Fitting a minibinder to a YCII-related domain

How can a helical binder cover exposed nonpolar side chains and glycine-rich strands while satisfying the polar groups around them? That is the problem posed by this site on a YCII-related domain-containing protein. Burying nonpolar surface is generally favorable, but a polar group stripped of water needs a new partner.

Target sequence: MTKYFLSLPHDSAEEPTMENMDPAELQEVIAAVGAFNTALVEAGAFVTAGGLQPPSSATTVDYSGDSPVLTPGPFAEAAEYLGGFWIIEAENDDVAIEWTKQASKALRSKIEVRALQEEPAA

Starting binder, 92 residues: SEEEVRRAKAMLRAFLRGLIEMFRRQGDERMVRRLEELLRRLERARSNREVVRVLEELDEALRRSEYPASNPYFIYFFHRIFGPYMERVRSQ

A model of the two together, with the target as the first chain:
């Protein structure tokens, strides 16, 4: 079994707010994400999942030089920032992609899937 | 305003209904009853402050959930959608 990182991009500041989002769509998305998470758990594929606070709340810490530098915000000039993630276990890439199709459908969003590096041999 | 309260109630009702459907499928009857109680209190709410109290209790309930499917991702969605509203009401 290999672990895979599924990543959901962060919504921009222009995304729907409470004032603009369709309540019926919200209900459907929450239920669909819940069903996806449940399917992962029942299949034994769920490892963990989480959501990140907005990129505007991040701090970039750089101690690669002689002293630490703390910069408010995320890495400069990323095309997309991470918003949420899952870590799952799957036998191979094909199985992981099938799970990722389900996540993408539930969230109505693109999802990137990438295998974690192999753990050291015991 | 009355319009703002109605909007907040509609959105939170939708969020609660989505969660109730999820927990019913998982067989978590205790959580379903908890969320249904919050939904009943929401329907009685008449002010933004009362809606925010229900939001705060939902936030706590989600953080205390023992089932892996009630993960931090729903807490992210919760705060993404309702966070600005809660902060504004608290500052009044």
């Amino acid at each position: 079994m290999t672990k895979y990182f599924l990543s959901l991009p962060h919504d921009s500041a222009e995304e729907p707010t409470m004032e603009n989002m369709d309540p019926a769509e919200l209900q459907e998305v929450i239920a669909a994400v819940g069903a996806f998470n449940t399917a992962l758990v029942e299949a034994g594929a769920f490892v963990t999942a989480g959501g990140l606070q907005p990129p505007s709340s991040a701090t970039t810490v750089d101690y690669s030089g002689d002293s630490p530098v703390l910069t408010p915000g995320p890495f400069a000039e990323a095309a997309e920032y991470l918003g949420g993630f899952w870590i799952i276990e799957a036998e191979n890439d094909d199985v992981a992609i099938e799970w990722t199709k389900q996540a993408s459908k539930a969230l109505r969003s693109k999802i990137e899937v990438r295998a974690l590096q192999e753990e050291p041999a015991a | 305003s009355e319009e703002e309260v109605r909007r907040a109630k509609a959105m939170l009702r939708a969020f609660l209904r989505g969660l109730i459907e999820m927990f019913r499928r998982q067989g978590d009857e205790r959580m379903v009853r908890r969320l249904e109680e919050l939904l009943r209190r929401l329907e009685r709410a008449r002010s933004n402050r009362e809606v925010v109290r229900v939001l705060e209790e939902l936030d706590e309930a989600l953080r205390r959930s023992e089932y892996p499917a009630s993960n931090p991702y729903f807490i992210y969605f919760f705060h993404r959608i309702f966070g600005p509203y809660m902060e504004r009401v608290r500052s009044q």

The binder's first helix lies along the target helix carrying Leu26 and Ile30, and its fourth helix reaches the target's strands. Both meet the target loop around Met18. All structures and outcomes here are computed rather than measured, with each effect judged from a predicted interface.

Each variant is made from the best design so far, the incumbent. Its mutations carry forward only if it improves on that design.

Problem. Claim: the R7A, P72M, I81V, F82P variant is a better binder than the starting design. Agree or disagree?

Solution. Disagree; it is predicted to bind far worse. Binder Met72 gains contact with target Gly84 and Trp86, but removing Arg7 costs hydrogen bonds to the backbone of target Met18 and Met21. Binder Val81 loses target Leu26, and Pro82 scarcely reaches target Met18. A looser hold on the loop, perhaps with helix strain from proline, is a plausible cause.

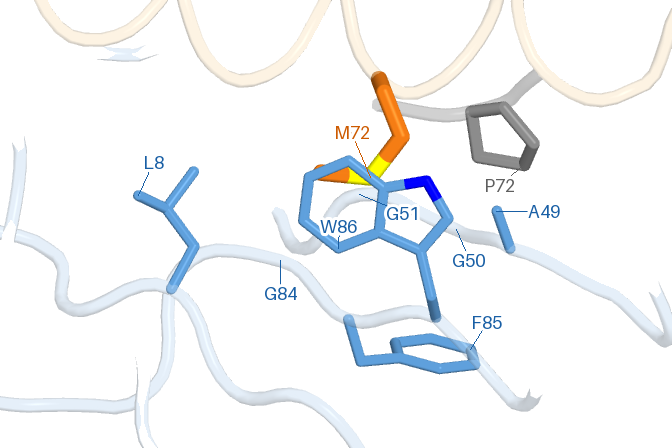
P72M near target Gly50, Gly84 and Trp86, with the old binder laid onto the new pose, the old side chain gray, the new one orange and target residues blue. Here and below, any dashes link polar atoms that lie close in one sampled model; some don't hold up in repeat predictions, and the text doesn't count them.

Problem. Determine whether the R7S, A8M, F15V, E21W variant retains, exceeds, or falls short of the incumbent's binding.

Solution. It falls far short in the prediction. No reliable bound arrangement emerges, so the new contacts are unknown. Shortening binder Arg7 and Phe15 may sacrifice both the loop hydrogen bonds and the cover over target Leu26 and Ile30.

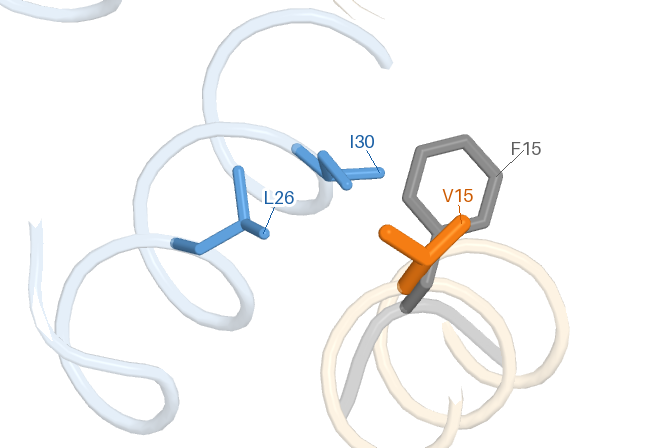
F15V beside target Leu26 and Ile30.

Problem. So if I introduce M22A, D59E, Y73M and F77M, does binding go down?

Solution. No, predicted binding rises sharply, and this variant becomes the incumbent. At binder position 73, methionine keeps target Val33 and Gly84 while exchanging Leu8 and Leu107 for Phe85 and Trp86. Binder Met77 settles against target Ile30, Val33 and Leu107. Binder Ala22 only grazes the target, and Glu59 makes no lasting contact. Flexible methionines may fit between helix and strands better than rigid rings, though no mutation is tested alone.

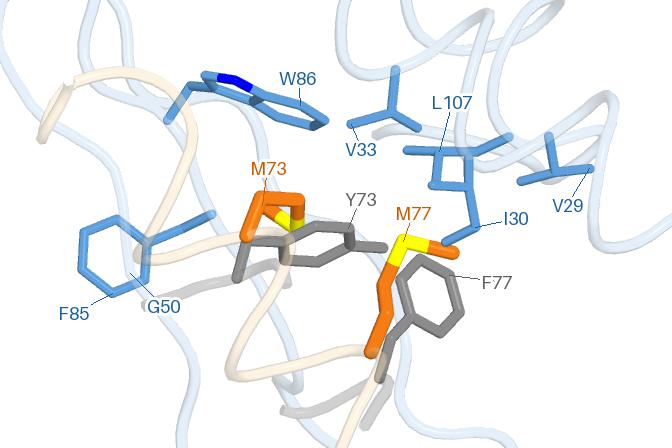
Y73M and F77M among target Ile30, Val33, Phe85, Trp86 and Leu107.

Problem. Claim: the A8R, E21A, F74Y variant binds better than the incumbent. Agree or disagree?

Solution. Disagree; modelled binding is worse. Binder Arg8 forms a salt bridge with target Glu19, and Tyr74 hydrogen-bonds to the backbone of target Ile30 and Gly34. However, binder Ala21 nearly loses target Ala31, and binder Arg7 loses both hydrogen bonds to the loop. The new polar contacts apparently fail to cover these costs.

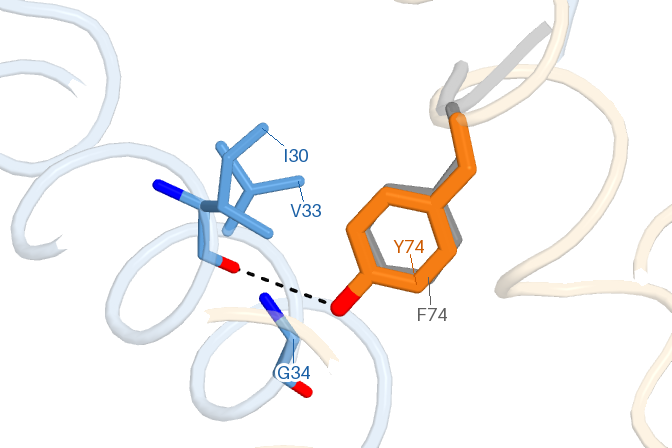
F74Y beside target Ile30, Val33 and Gly34.

Problem. Determine whether the Y67Q, S70V, P72A variant retains, exceeds, or falls short of the incumbent's binding.

Solution. It is predicted to exceed it, and becomes the incumbent. Where binder Ser70 only brushes the surface, Val70 rests against target Asn37 and Phe46 and hydrogen-bonds through its backbone to that asparagine. Binder Ala72 keeps target Ala49 and adds Gly50, while position 67 stays off the interface. Extra nonpolar contact and removal of a helical proline may both help.

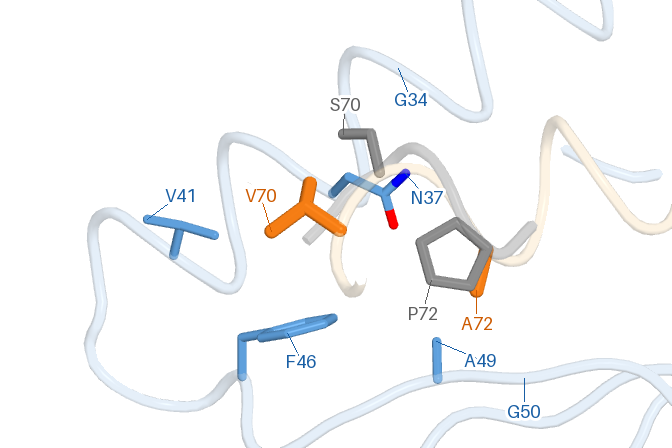
S70V and P72A near target Asn37, Phe46, Ala49 and Gly50.

Problem. If I introduce F15W, R17E, R25A and R80L, does binding go down?

Solution. No, predicted binding holds steady. Binder Trp15 and Glu17 keep their predecessors' partners, while Ala25 releases target Ala35. Binder Leu80 gives up target His10 and a salt bridge to Glu15, meeting target Pro16 instead. That bridge therefore seems replaceable.

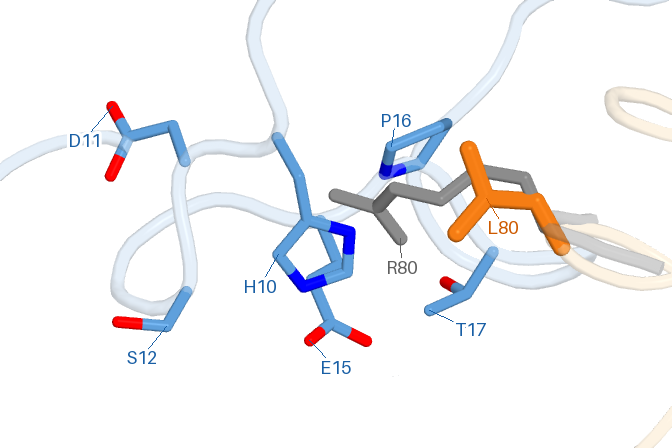
R80L near target His10, Glu15 and Pro16.

Problem. Claim: the G18N, M77F, R80H variant improves on the incumbent. Agree or disagree?

Solution. Disagree; computed binding is far worse. Binder Asn18 hydrogen-bonds to the backbone of target Ala31, binder Phe77 adds target Pro16 and Val33, and binder His80 replaces the salt bridge with a hydrogen bond. Meanwhile, binder Ala14 and Arg17 lose target Gln27. Added bulk at 18 or 77 may displace the binder's first helix.

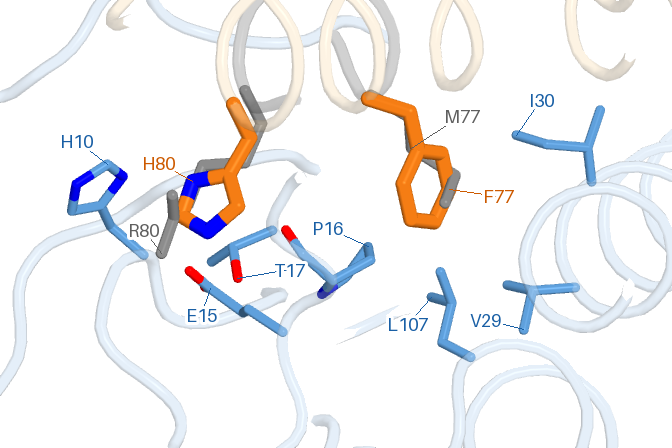
M77F and R80H near target Glu15, Pro16, Val29 and Ile30.

Problem. Determine whether the F15S, A22L, I81T variant retains, exceeds, or falls short of the incumbent's binding.

Solution. Its predicted binding falls short. Binder Ser15 hardly reaches target Leu26 and Ile30, and binder Thr81 leaves target Pro16 and Leu26 for Met21. Binder Leu22 gains contact with target Gly34, but two small polar side chains probably cover the nonpolar patch poorly.

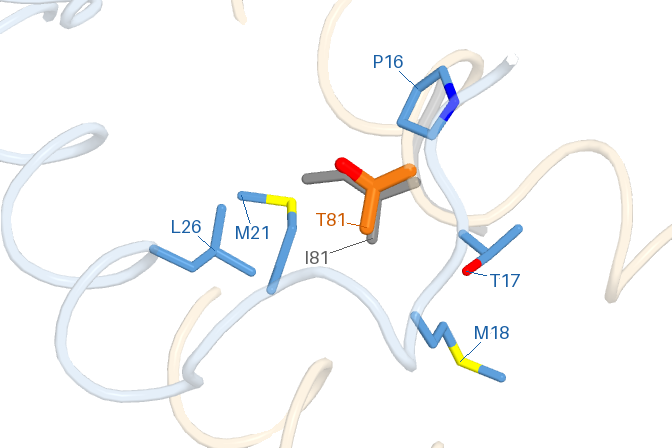
I81T near target Pro16, Met21 and Leu26.

Problem. So if I introduce A10E, A69L, M73Y and I75R, does binding go down?

Solution. Yes, it is predicted to drop. Binder Tyr73 gains target Leu8 and Leu107 but loses Gly84 and Phe85, and binder Tyr76 loses its hydrogen bond to target His10. Binder Glu10 meets target Pro23, binder Leu69 keeps target Phe46, and binder Arg75 has no stable partner. A poorer fit against the strands is a reasonable inference.

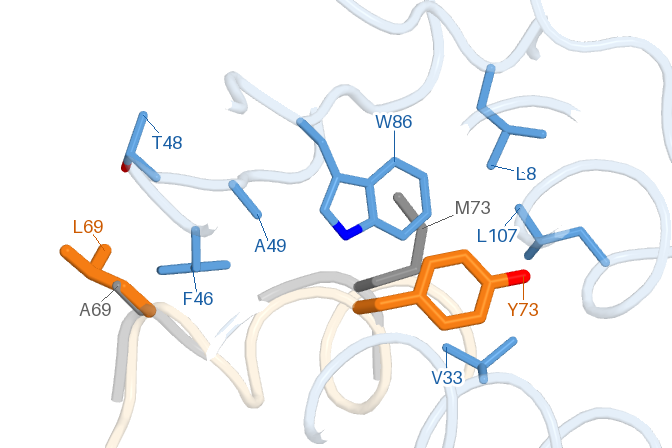
M73Y and A69L near target Leu8, Phe46, Trp86 and Leu107.

Problem. Claim: the R25E, V70A, F74R variant is a better binder than the incumbent. Agree or disagree?

Solution. Disagree; it is expected to bind worse. Binder Arg74 abandons the ring's contacts with target Ile30 and Val33, a nonpolar surface probably ill suited to a charge. Binder Ala70 also loses target Phe46, and binder Glu25 only skims target Ala35.

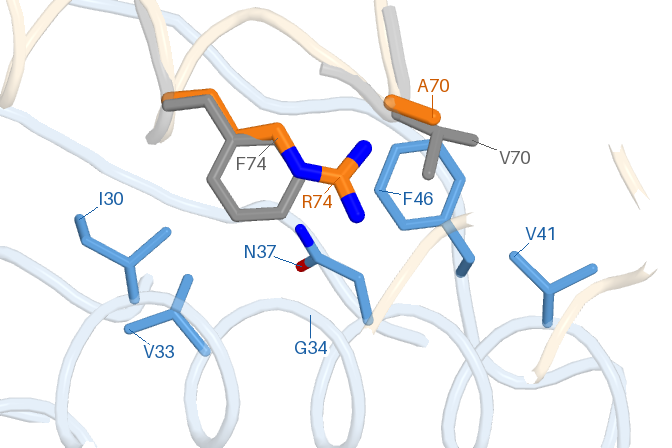
V70A and F74R near target Ile30, Val33, Asn37 and Phe46.

Problem. Determine whether the R41E, E66G, I81V variant retains, exceeds, or falls short of the incumbent's binding.

Solution. It retains it in the prediction. Binder positions 41 and 66 make no lasting target contact before or after. Binder Val81 loses target Pro16 but keeps Leu26, suggesting that a slightly smaller aliphatic side chain suffices.

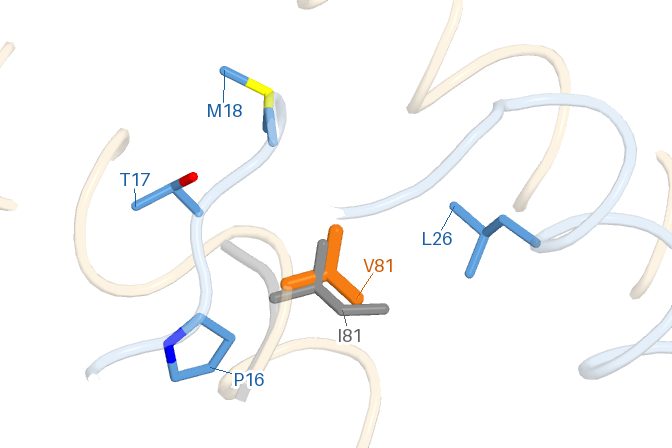
I81V near target Pro16 and Leu26.

Problem. If I introduce A14I, F15H, L19V and A22I, does binding go down?

Solution. Yes, modelled binding drops steeply. Binder Ile14 keeps alanine's partners and Ile22 meets target Gly34, but binder His15 loses target Leu26 and binder Val19 nearly loses target Ile30. Binder Ile81 also leaves target Leu26. Uncovering this nonpolar patch again looks costly.

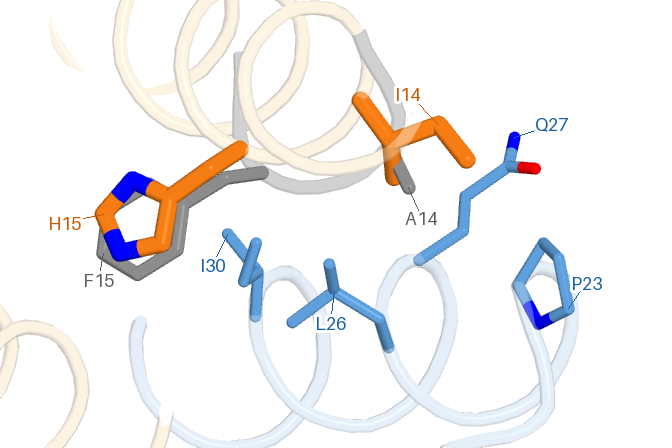
A14I and F15H beside target Pro23, Leu26, Gln27 and Ile30.

Problem. Claim: the A14V, E21K, R25Q, R80M variant binds better than the incumbent. Agree or disagree?

Solution. Disagree; predicted binding is about equal. Binder Val14 keeps the same partners, Lys21 still meets target Ala31 despite the charge reversal, and binder Gln25 eases off target Ala35. Binder Met80 trades the salt bridge for target Pro16. These positions appear to tolerate varied chemistry.

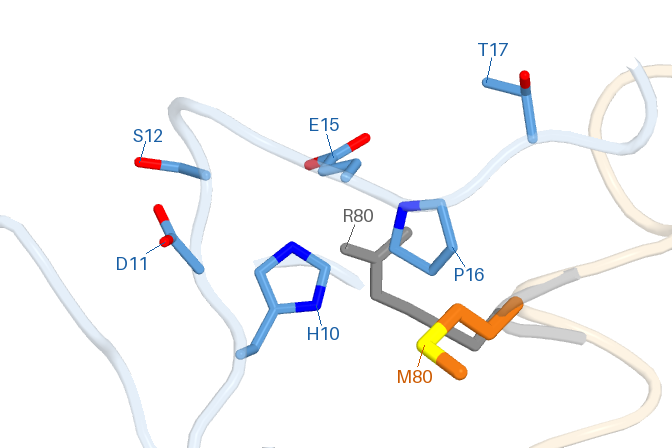
R80M near target His10, Glu15 and Pro16.

Problem. Determine whether the R17Q, G18I, I81Y variant retains, exceeds, or falls short of the incumbent's binding.

Solution. Computed binding falls far short. Binder Gln17 hydrogen-bonds to target Gln27, and binder Tyr81 exchanges target Pro16 for Met21. Binder Ile18 presses against target Gln27, Ile30 and Ala31, while its own neighbors Ala14, Leu19 and Glu21 each lose a contact. Glycine at 18 may be what lets the helices sit close, although the larger ring at 81 could also interfere.

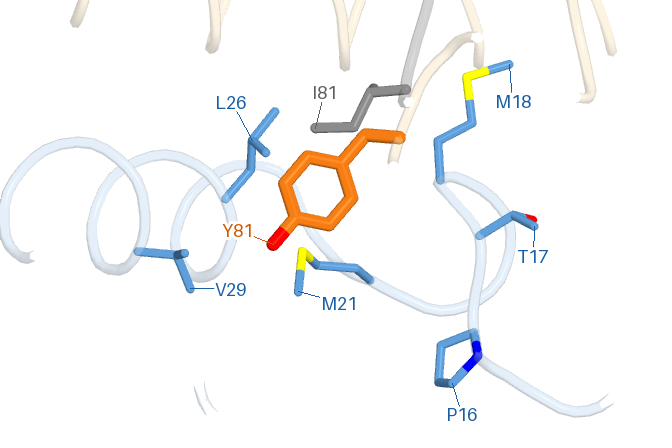
I81Y near target Pro16, Met21 and Leu26.

Problem. So if I introduce R17L, E21Y and F74Y, does binding go down?

Solution. No, it is predicted to stay level. Binder Leu17 and Tyr21 keep target Gln27 and Ala31, respectively, and binder Tyr74 still covers target Ile30, Val33 and Gly34. Either ring seems acceptable at 74, so the earlier decline with F74Y may reflect its companion mutations.

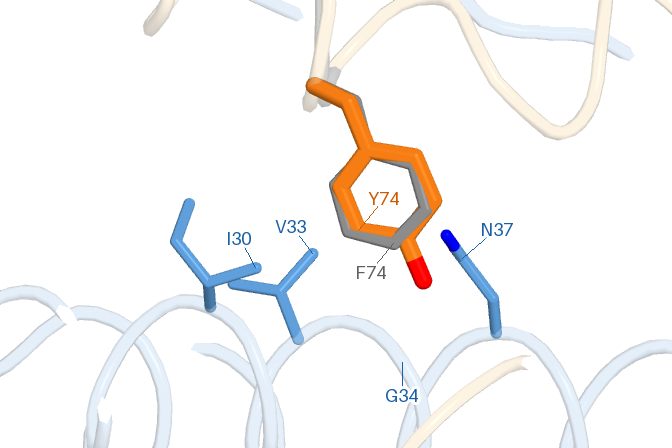
F74Y near target Ile30, Val33, Gly34 and Asn37.

Problem. Claim: the V70A, A72L, R80D, Y85L variant improves on the incumbent. Agree or disagree?

Solution. Disagree; modelled binding is about the same. Binder Asp80 replaces the salt bridge with hydrogen bonds to target His10, Thr17 and the Met18 backbone, perhaps offsetting binder Leu85's departure from that methionine. Binder Ala70 and Leu72 keep most existing contacts. Tolerance of V70A here points toward F74R as the earlier liability.

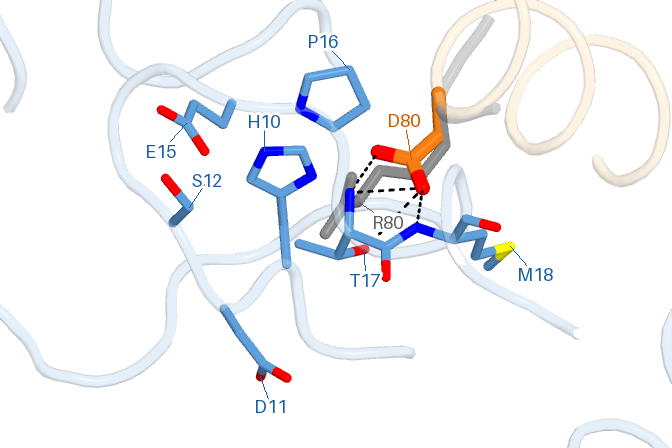
R80D near target His10, Glu15, Thr17 and Met18.

Problem. Determine whether the M73Y, Y76Q, F82L, Y85V variant retains, exceeds, or falls short of the incumbent's binding.

Solution. It is predicted to fall far short. Binder Tyr73 loses target Gly84, Phe85 and Trp86. Binder Gln76 keeps only target Gly51, giving up Leu8, Gly83, Gly84 and the His10 hydrogen bond. Binder Leu82 leaves target Met18, though binder Val85 stays on it. Much of the cost probably comes from uncovering the strands, whose glycines offer a flat seat for a ring.

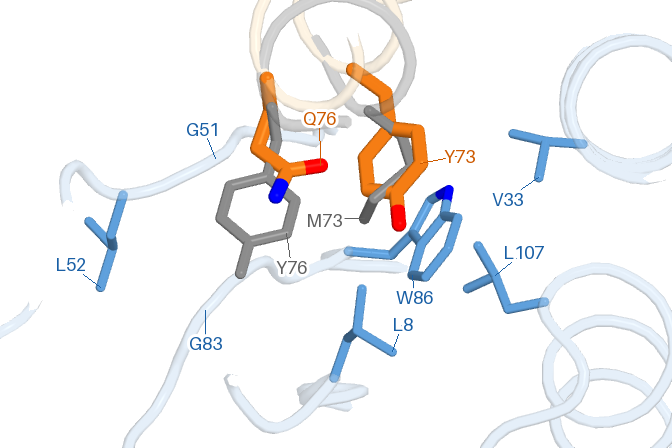
Y76Q and M73Y near target Leu8, Gly51, Gly83 and Trp86.

Problem. If I introduce R25E, A69L, V70S and M73Y, does binding go down?

Solution. Yes, predicted binding drops greatly. Binder Glu25 keeps target Ala35, but binder Leu69 and Ser70 disengage, releasing target Phe46 and Asn37. Binder Tyr73 again loses the strands, and Tyr76 sheds several contacts. The beginning of the binder's fourth helix appears to lose its seating.

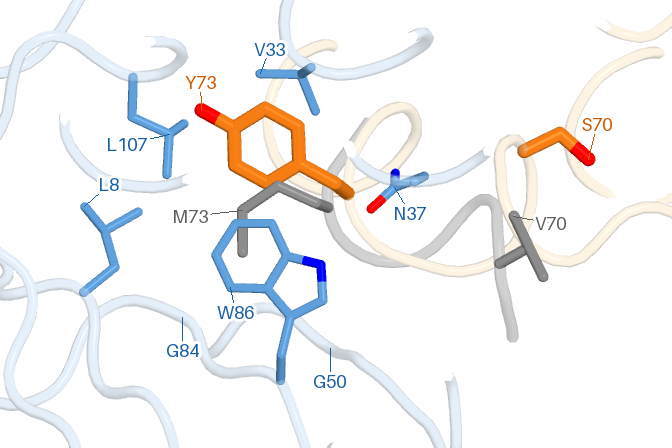
M73Y and V70S near target Val33, Asn37, Gly84 and Trp86.

Problem. Claim: the A14V, M73V, F82W variant is a better binder than the incumbent. Agree or disagree?

Solution. Disagree; it is predicted to bind far worse. Binder Val14 and Trp82 preserve existing contacts. Binder Val73 touches target Leu8 and Trp86 but loses Val33, Gly84 and Phe85, and binder Tyr76 shifts its hydrogen bond from target His10 to the Pro9 backbone. Short, branched valine probably cannot span the space that methionine fills.

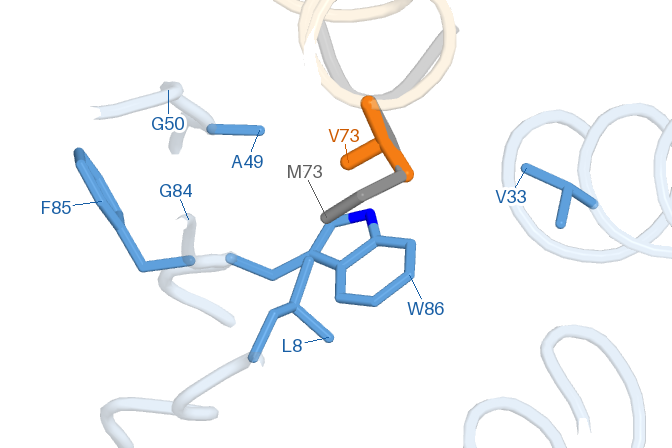
M73V among target Leu8, Val33, Gly84, Phe85 and Trp86.

The best design carries M22A, D59E, Y67Q, S70V, P72A, Y73M and F77M. It is predicted to bind far better than the start, with a confidently modelled interface.

Final sequence: SEEEVRRAKAMLRAFLRGLIEAFRRQGDERMVRRLEELLRRLERARSNREVVRVLEELEEALRRSEQPAVNAMFIYMFHRIFGPYMERVRSQ

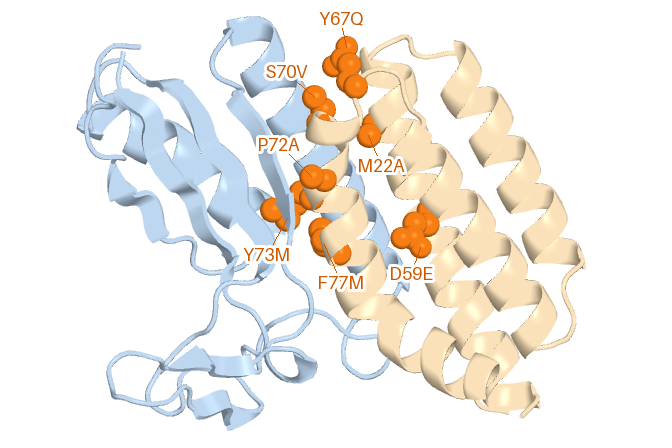
The final complex, with the target pale blue, the binder pale orange and side chains that differ from the start as orange spheres.

What does this target want? Because the mutations come in groups, preferences at single positions remain inferences. On the binder's fourth helix, the predictions favor flexible methionines at 73 and 77, an aromatic ring at 74, and Tyr76 across the target's glycine-rich strands. Of the residues tried at 73, only methionine reaches target Phe85, and every variant replacing it fares worse. Nonpolar residues suit binder positions 70 and 72, and isoleucine or valine suits 81.

On the binder's first helix, the predictions favor a large aromatic at 15 and leucine at 19 over the target's Leu26 and Ile30 patch, glycine at 18, and arginine at 7 to hold the target loop's backbone. Binder positions 17, 21, 25 and 80 accept varied side chains. The changes to avoid are bulk at 18, tyrosine or valine at 73, charge at 74, and smaller polar residues at 15, 76 or 81. New hydrogen bonds are not expected to compensate for disturbing the close nonpolar fit.